The starting design was an antibody Fv set against SepF, a bacterial cell division protein, here from Acholeplasmataceae. It sat on a helix and the neighbouring strands and loops, held mostly by VL. Every structure and outcome here was computed, and none was measured.

Target: MGLFSFFKKKPKEEAIKKQETVELIIFEQLEDADDTHLTRLATELINGKPLVINLEQLDIDGANKVIAFLSGVIYTIEGEISNIKEKIFLFGPTDVYTDGSVRKLLENL

Starting design: VH: EVKLEESGGGLVQPGGSMKLSCAASGFTFSKSYMDWVRQSPEKGLEWVAEIKNKANNYATNYAESVKGRFTISRDDSRSVVYLQMNNLKPEDTGIYYCTGNRFAYWGQGTTLTVSS VL: DIVLTQSPASLAVSLGQRATISCRASESVTTIDGFYLNWFQQKAGQPPKFLIYAILIRASGVPARFSGSGSGTDFSLIIHPVEEDDTAVYFCQQTKSYPYTFGGGTKLEIK

Predicted structure:
């Protein structure tokens, strides 16, 4: 809890503490590109939860399918995709990429 | 270690025939699609043929320039892919690469020279 | 046939700087079912080496300084920071439609 509770430097934060972006991140290592699994991940992303997806266990066609599918979702929410490490991708709204707590977490992966 | 090793290239006259072989190891050959790609100074890299796996009925696809003259085939028990080339033309000259797993793996190539 | 046009034909980049290589497709190579744009590196006397697939996925063992981007018809390979070992010709390839096609190549030199 405290480890993942980063506060931006003097952002004009409300007095009401909001959940940190890093606490919303869904971490998933995919073992297949099953449509039911992808649909669940798409729903999380549409609901504002960033995804950190590890594609290491997928073959080329499976990884291609996942990237193409989630990229369509990212386009809809006007988000971004970035490759943060070999085979590990961050999908999320653009503000996740400027969040210092998220960057620190990903740099320590 | 993945290894693809082509053989069978050489010098041939126009109208002649040649058969290339590619021995594969280090990956699940029977599930992989296999392709031939050639390279020449005049045309650069040029895809030649694809053969799919058993799950896809070993379906084949060819570049238009070789259709009807070239035949790709495979032997899953020996992990070998072949390219039978008939009615060879000077424009078929080049380095022929065997490639597998959706172009992830490449052999060192074998040189075919069709000299008129 | 989908024509892939690479630019520039060659470039020289100082060690440690950014190299950007462009590939333009004559029609879209992206669909909801797949991103069908690959990049290869070819050093003199060697076969092509699989570098990036699905526009942006690095092949196994490829360093993080290689990245891909783009959509639809316009794609880039970015090398940052450039190292001496990166001297090679780089090719894009589409696998959306038969015949699969390659770009004409971009020669990268480290000056």
């Amino acid at each position: 809890m405290g480890l993942f509770s980063f506060f931006k430097k003097k952002p004009k934060e409300e007095a009401i503490k909001k959940q940190e972006t890093v606490e919303l991140i869904i971490f998933e290592q995919l073992e297949d590109a099953d449509d039911t699994h992808l649909t669940r991940l798409a729903t999380e992303l549409i609901n504002g939860k960033p995804l950190v997806i590890n594609l290491e266990q997928l073959d080329i066609d499976g990884a291609n399918k996942v990237i193409a599918f989630l990229s369509g979702v990212i386009y809809t929410i006007e988000g971004e995709i970035s490759n943060i490490k070999e085979k590990i991708f961050l999908f999320g709204p653009t503000d996740v990429y400027t969040d210092g707590s998220v960057r620190k977490l990903l740099e320590n992966l | 270690e993945v290894k693809l090793e082509e053989s069978g290239g050489g010098l041939v006259q126009p109208g002649g025939s040649m058969k290339l072989s590619c021995a594969a190891s280090g990956f699940t050959f029977s599930k992989s699609y296999m392709d031939w790609v050639r390279q020449s100074p005049e045309k650069g890299l040029e895809w030649v043929a694809e053969i799919k796996n058993k799950a896809n009925n070993y379906a084949t696809n060819y570049a238009e320039s070789v259709k009807g003259r070239f035949t790709i085939s495979r032997d899953d028990s020996r992990s070998v892919v072949y390219l039978q080339m008939n009615n060879l033309k000077p424009e078929d000259t080049g380095i022929y690469y065997c490639t597998g797993n959706r172009f992830a793996y490449w052999g060192q190539g074998t040189t075919l020279t069709v000299s008129s | 046939d989908i024509v892939l046009t690479q630019s520039p034909a060659s470039l020289a980049v100082s060690l440690g700087q950014r190299a950007t290589i462009s590939c333009r497709a004559s029609e879209s190579v992206t669909t909801i079912d797949g991103f069908y744009l690959n990049w290869f590196q070819q050093k003199a006397g060697q076969p092509p080496k699989f570098l990036i697939y699905a526009i942006l996925i690095r092949a196994s063992g490829v360093p993080a300084r290689f990245s891909g981007s783009g959509s639809g018809t316009d794609f880039s390979l970015i090398i940052h920071p450039v190292e001496e070992d990166d001297t090679a010709v780089y090719f894009c390839q589409q696998t959306k439609s038969y015949p699969y096609t390659f770009g004409g190549g971009t020669k990268l030199e480290i000056k």

Numbering runs sequentially along each chain, and binder residues are marked VH or VL.

VH R102, in CDR-H3, lay against SepF I60 and formed a salt bridge with D61. VL F35, in CDR-L1, covered the target's I67, A68 and S71 and made a backbone hydrogen bond to N64. From the framework, VL F50 and Y53 met SepF I60, with VL Y53 also reaching A63. In CDR-L2, VL A54 rested on the target's N64, while VL L56 and I57 bridged its helix and strand at I67 and F89. VL R58, S60 and G61 added hydrogen bonds around SepF N83, E86 and K87.

## VH N101Y/A104V

VH N101Y/A104V scored far below the starting design, which remained the incumbent. Both CDR-H3 residues had only grazed SepF I60, and the mutant could not be placed with confidence. Extra bulk may have disturbed the loop that presents VH R102.

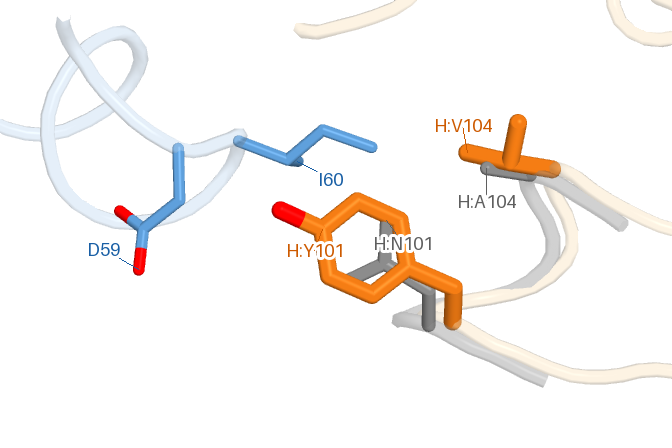
VH N101Y/A104V near SepF D59 and I60, with old side chains gray, new ones orange and target residues blue. Only one of the repeated predictions is pictured each time, with dashes for its possible hydrogen bonds; the text follows the consensus of the predictions, so the two can differ.

## VH A104W, VL I57M

Computed binding went down sharply with VH A104W and VL I57M. No reliable pose emerged. Tryptophan is far larger than the alanine beside SepF I60, and flexible methionine replaced a branched residue seated on the target's A63, I67 and F89. Either could have spoiled the fit.

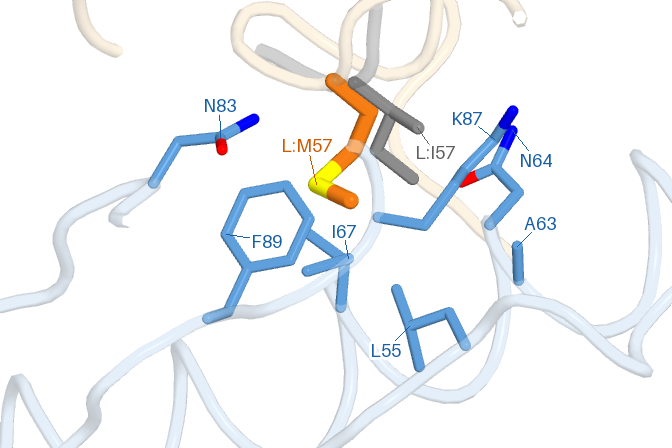
VL I57M, laid onto the earlier pose, among SepF A63, I67 and F89.

## VL A54P/S60F

VL A54P/S60F fell far below the incumbent, and its placement was uncertain. Proline constrains the CDR-L2 backbone where alanine had met SepF N64, and phenylalanine lacks a hydroxyl for hydrogen bonding to the target's K87, the partner of VL S60.

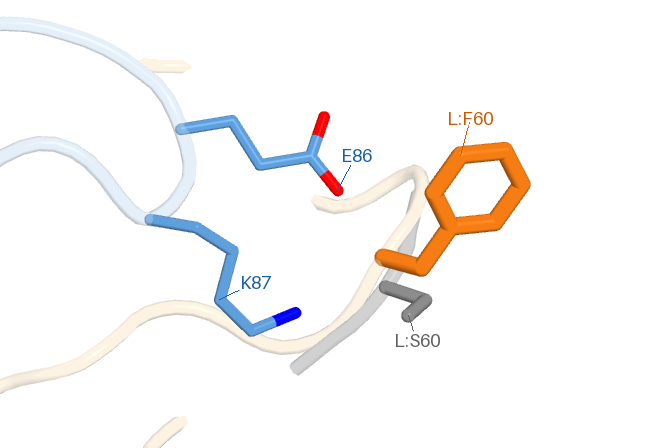
VL S60F, laid onto the earlier pose, beside SepF E86 and K87.

## VH N101M, VL S60N

Pairing VH N101M with VL S60N also sent computed binding far down, with no dependable pose. Asparagine can still accept a hydrogen bond, so polarity facing SepF K87 was not enough in this pair. The longer, nonpolar methionine near the target's I60 could equally have been responsible.

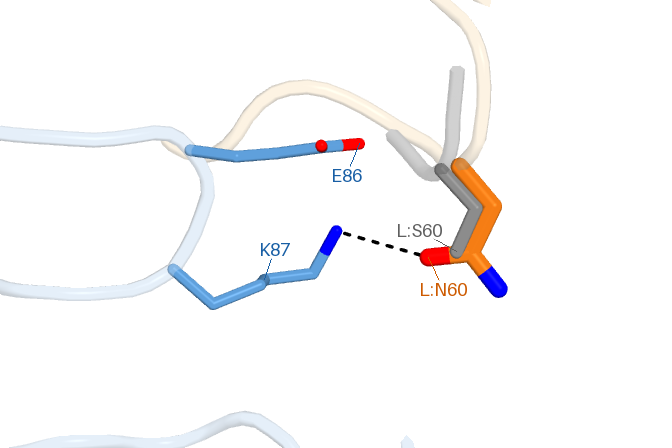
VL S60N beside SepF E86 and K87.

## VL I32Y/Y36D

VL I32Y/Y36D scored above the incumbent and replaced it. In CDR-L1, VL Y36 had only brushed SepF N64, whereas aspartate hydrogen bonded to it; a short carboxylate is a natural acceptor for an asparagine amide. VL I32 had lightly touched the target's A68 and F69, and tyrosine held no consistent contact. The new bond is the likelier explanation, though the mutations were not separated.

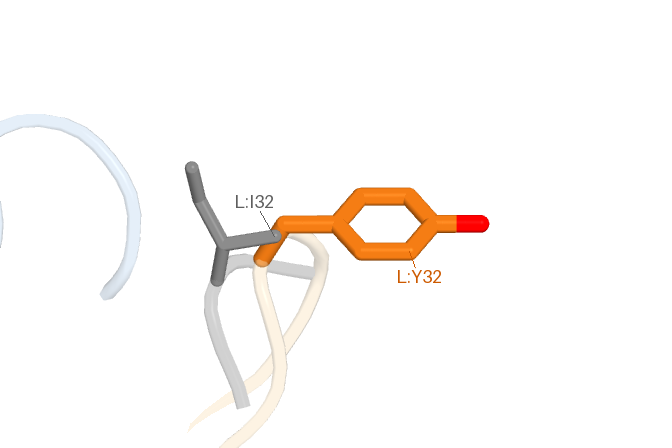
VL I32Y, with no target residue close enough to draw.

## VL S60T/K96H

Computed binding went up with VL S60T/K96H, and both mutations were carried forward. VL S60 was by now only skimming SepF K87, as was the threonine that replaced it. VL position 96, in CDR-L3, had no steady contact before or after, and VL I57 lost its packing against the target's K87. The contacts did not explain the gain.

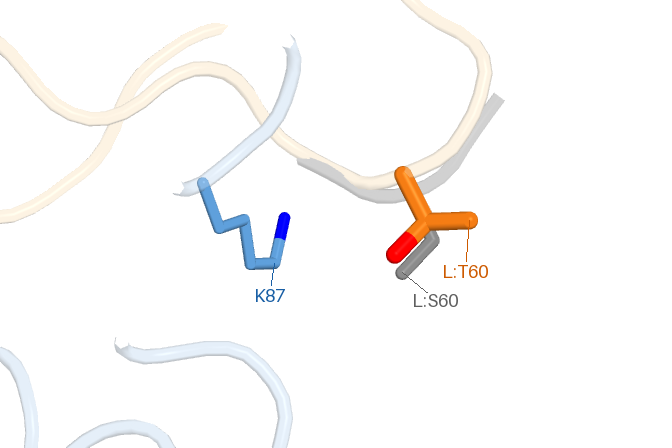
VL S60T beside SepF K87.

## VL I55V/Y98F

VL I55V/Y98F scored above the incumbent and took its place. Neither position, in CDR-L2 and CDR-L3 respectively, held the target before or after. VL I57, however, gained packing on SepF L55 and K87, while backbone hydrogen bonds from VL Y32 to the target's F69 and from VL R58 to its K87 were lost. An indirect reseating of CDR-L2 may have helped.

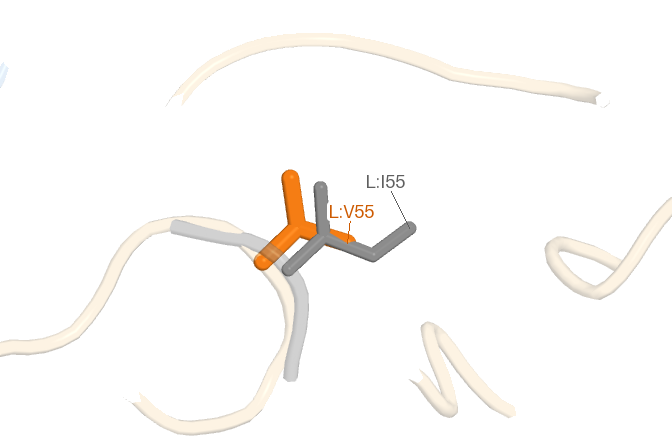
VL I55V, with no target residue near enough to show.

## VL Y32L/F35V

With VL Y32L/F35V, computed binding held about level, and the incumbent stayed. Valine kept the backbone bond to SepF N64 and the packing on I67 and A68, trading S71 for added contact with N64. Leucine, like tyrosine, only skirted the target, and VL R58 regained its bond to SepF K87. The ring of VL F35 appeared dispensable.

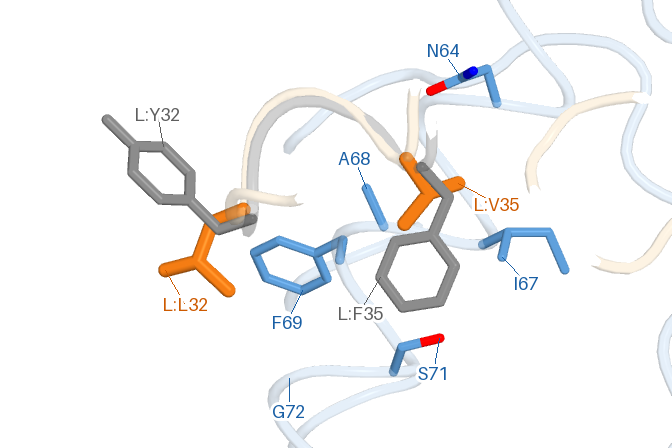
VL F35V and Y32L along SepF N64, I67, A68, F69, S71 and G72.

## VL T31I/D36Y

VL T31I/D36Y scored far below the incumbent. Restoring tyrosine reduced the hydrogen bond with SepF N64 to a glancing touch, while VL position 31 stayed marginal at the target's A68. VL L56 also lost SepF I67 and VL I57 lost SepF L55, although VL R58 recovered its backbone bond. This supported the case for aspartate without isolating it.

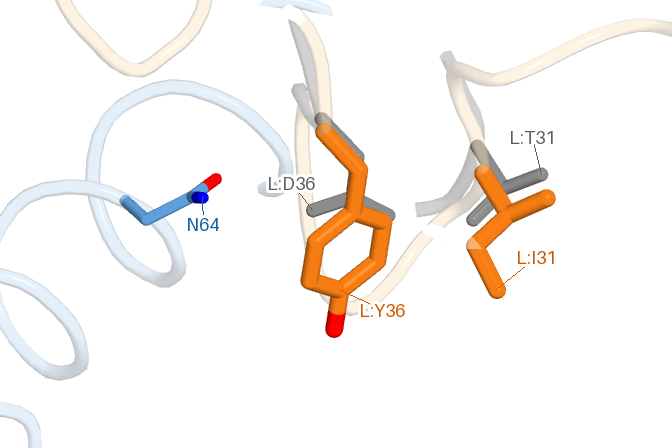
VL D36Y and T31I, with SepF N64.

## VH N101R, VL L56I

Computed binding dropped steeply for VH N101R with VL L56I, and the pose became unreliable. Arginine put a long, charged side chain next to VH R102, near the target's I60. Isoleucine moved the branch point of a residue fitted against SepF I67 and F89. Their effects could not be told apart.

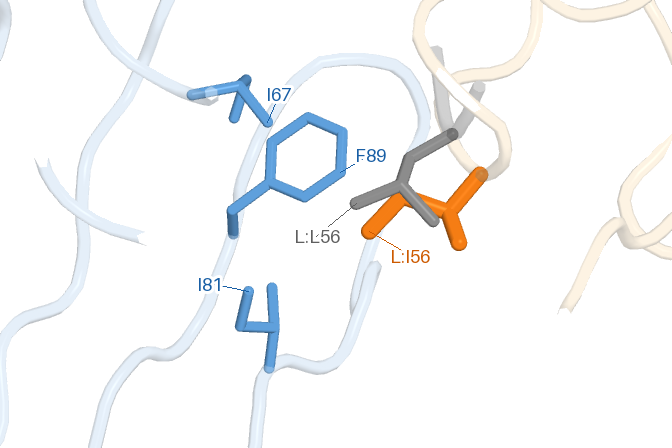
VL L56I facing SepF I67, I81 and F89.

## VL G34T/D36L

VL G34T/D36L came in far below the incumbent, without a trustworthy pose. Leucine is close to aspartate in shape, but its side chain cannot hydrogen bond to SepF N64. Threonine, replacing a glycine at the fringe of the target's N64 and A68, may also have strained the loop.

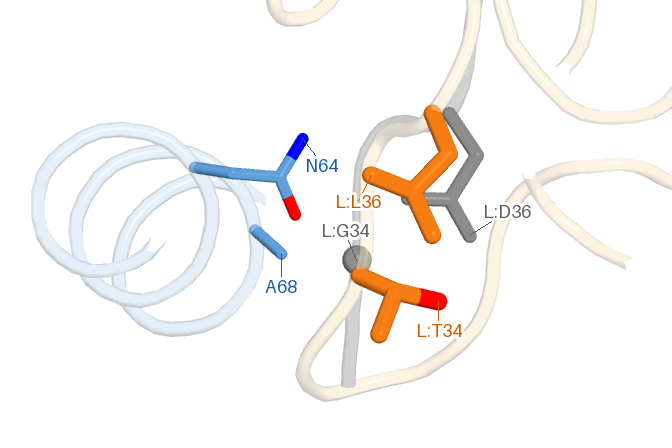
VL G34T/D36L near SepF N64 and A68.

## VL Y53W/I57L

VL Y53W/I57L took computed binding far down and left the placement unresolved. VL Y53 had spanned SepF I60 and K87, and VL I57 had nestled among the target's L55, A63, I67, K87 and F89. Both replacements were hydrophobic, which suggests that shape mattered at one or both sites.

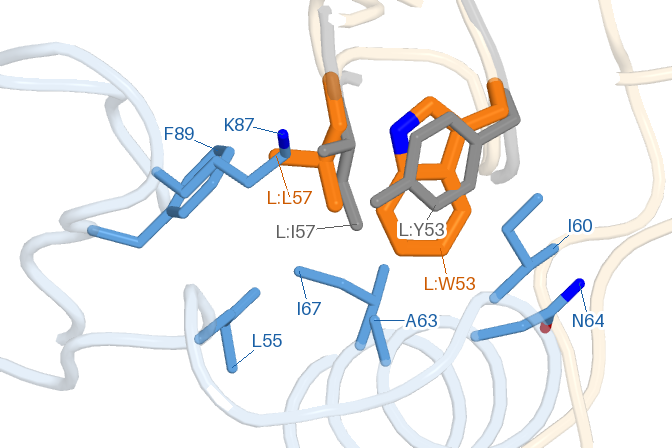
VL I57L and Y53W, laid onto the earlier pose, with SepF L55, I60, A63, I67, K87 and F89.

## VL Y53I/L56I

VL Y53I/L56I scored far below the incumbent. VL I56 still met SepF I67 and F89, and VL I53 still met SepF I60, but both VL I53 and I57 were now off the target's K87. The shorter side chain may have left that lysine unsupported, although VL L56I had now featured in both of its mutants' large drops.

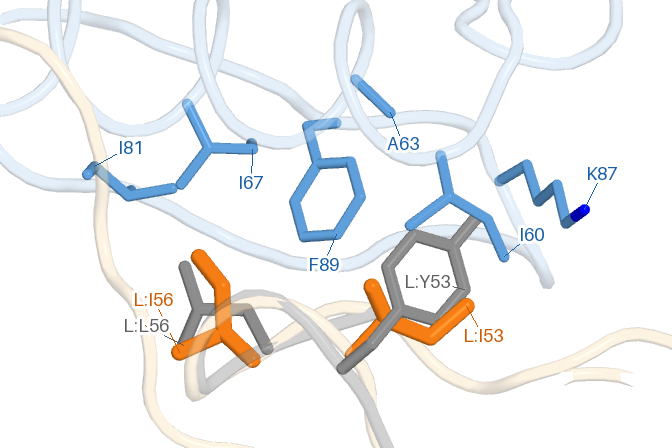
VL L56I and Y53I against SepF I60, I67, K87 and F89.

## VL G34K/F35H

VL G34K/F35H scored about even with the incumbent and was not kept. Lysine stayed peripheral, like glycine. Histidine retained the backbone bond to SepF N64 and packing on A68, but gave up I67 and S71. The backbone bonds of VL Y32 and R58 returned, perhaps offsetting this and the lost packing of VL Y53 on SepF K87 and VL I57 on SepF L55.

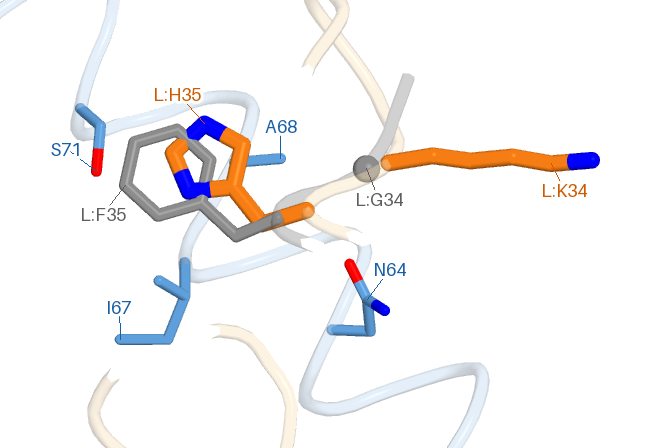
VL F35H and G34K along SepF N64, I67, A68 and S71.

## VL D36Q/T60I

Computed binding went down heavily with VL D36Q/T60I, and no convincing pose was found. Both positions had been hydrogen bonding, VL D36 to SepF N64 and VL T60, in the incumbent, to SepF K87. Glutamine is longer than aspartate and uncharged, and isoleucine has no hydroxyl, so both bonds were at risk.

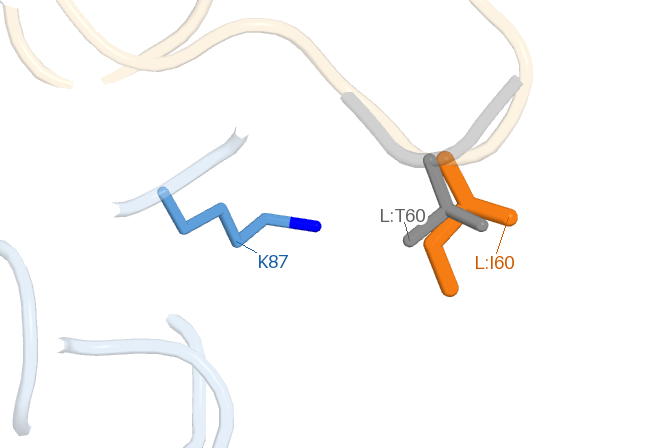
VL T60I, laid onto the earlier pose, beside SepF K87.

## VL D33N/R58E

VL D33N/R58E ended far below the incumbent, with its position on the target undefined. VL D33 had only grazed SepF A68, but VL R58 had hydrogen bonded to SepF N83. Glutamate swapped a long positive donor for a negative acceptor, plausibly the more disruptive change.

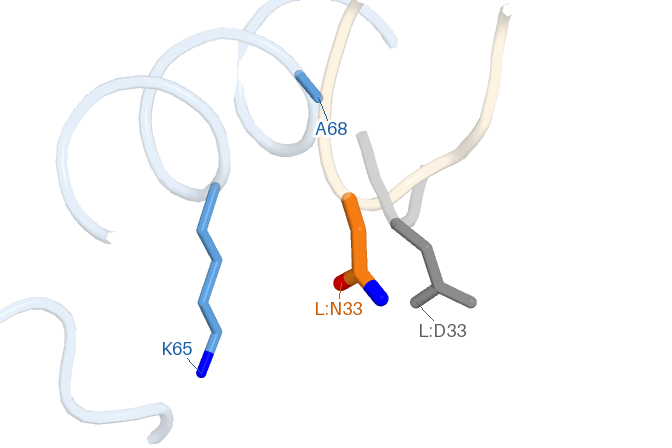
VL D33N near SepF K65 and A68.

## What SepF wants from a binder

The best design overall carried VL I32Y/Y36D/I55V/S60T/K96H/Y98F with VH unchanged. It scored far above the start, and its interface was predicted with confidence.

Final design: VH: EVKLEESGGGLVQPGGSMKLSCAASGFTFSKSYMDWVRQSPEKGLEWVAEIKNKANNYATNYAESVKGRFTISRDDSRSVVYLQMNNLKPEDTGIYYCTGNRFAYWGQGTTLTVSS VL: DIVLTQSPASLAVSLGQRATISCRASESVTTYDGFDLNWFQQKAGQPPKFLIYAVLIRATGVPARFSGSGSGTDFSLIIHPVEEDDTAVYFCQQTHSFPYTFGGGTKLEIK

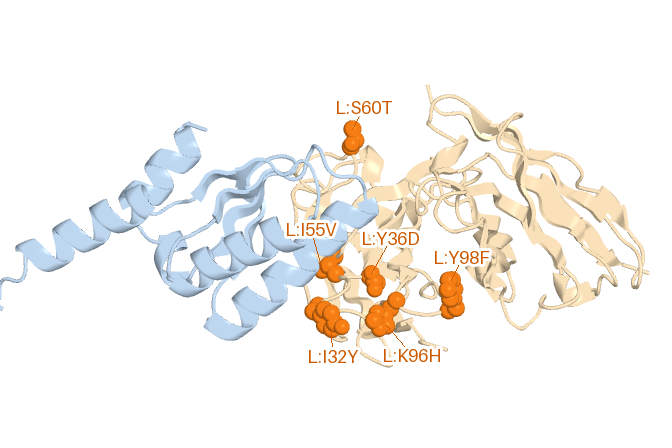
The final complex, with SepF pale blue, the binder pale orange and side chains that differ from the start as orange spheres.

The predictions favor a closely fitted hydrophobic centre, with VL L56 and I57 on SepF I67 and F89, VL F50 and Y53 on SepF I60, and a small VL A54 against SepF N64. Around it they favor specific polar partners: VH R102 for the target's D61, a short carboxylate at VL 36 for its N64, VL R58 for its N83, and a small hydroxyl at VL 60 for its K87. VL 35 seems to need its backbone bond to SepF N64 more than any particular side chain.

The predictions argue against enlarging VH 101 or 104, reshaping VL 53, 56 or 57 even conservatively, putting proline at VL 54, reversing the charge at VL 58, or giving up the short polar groups at VL 36 and 60. Since every mutation came in a pair, these are patterns rather than verdicts on single residues.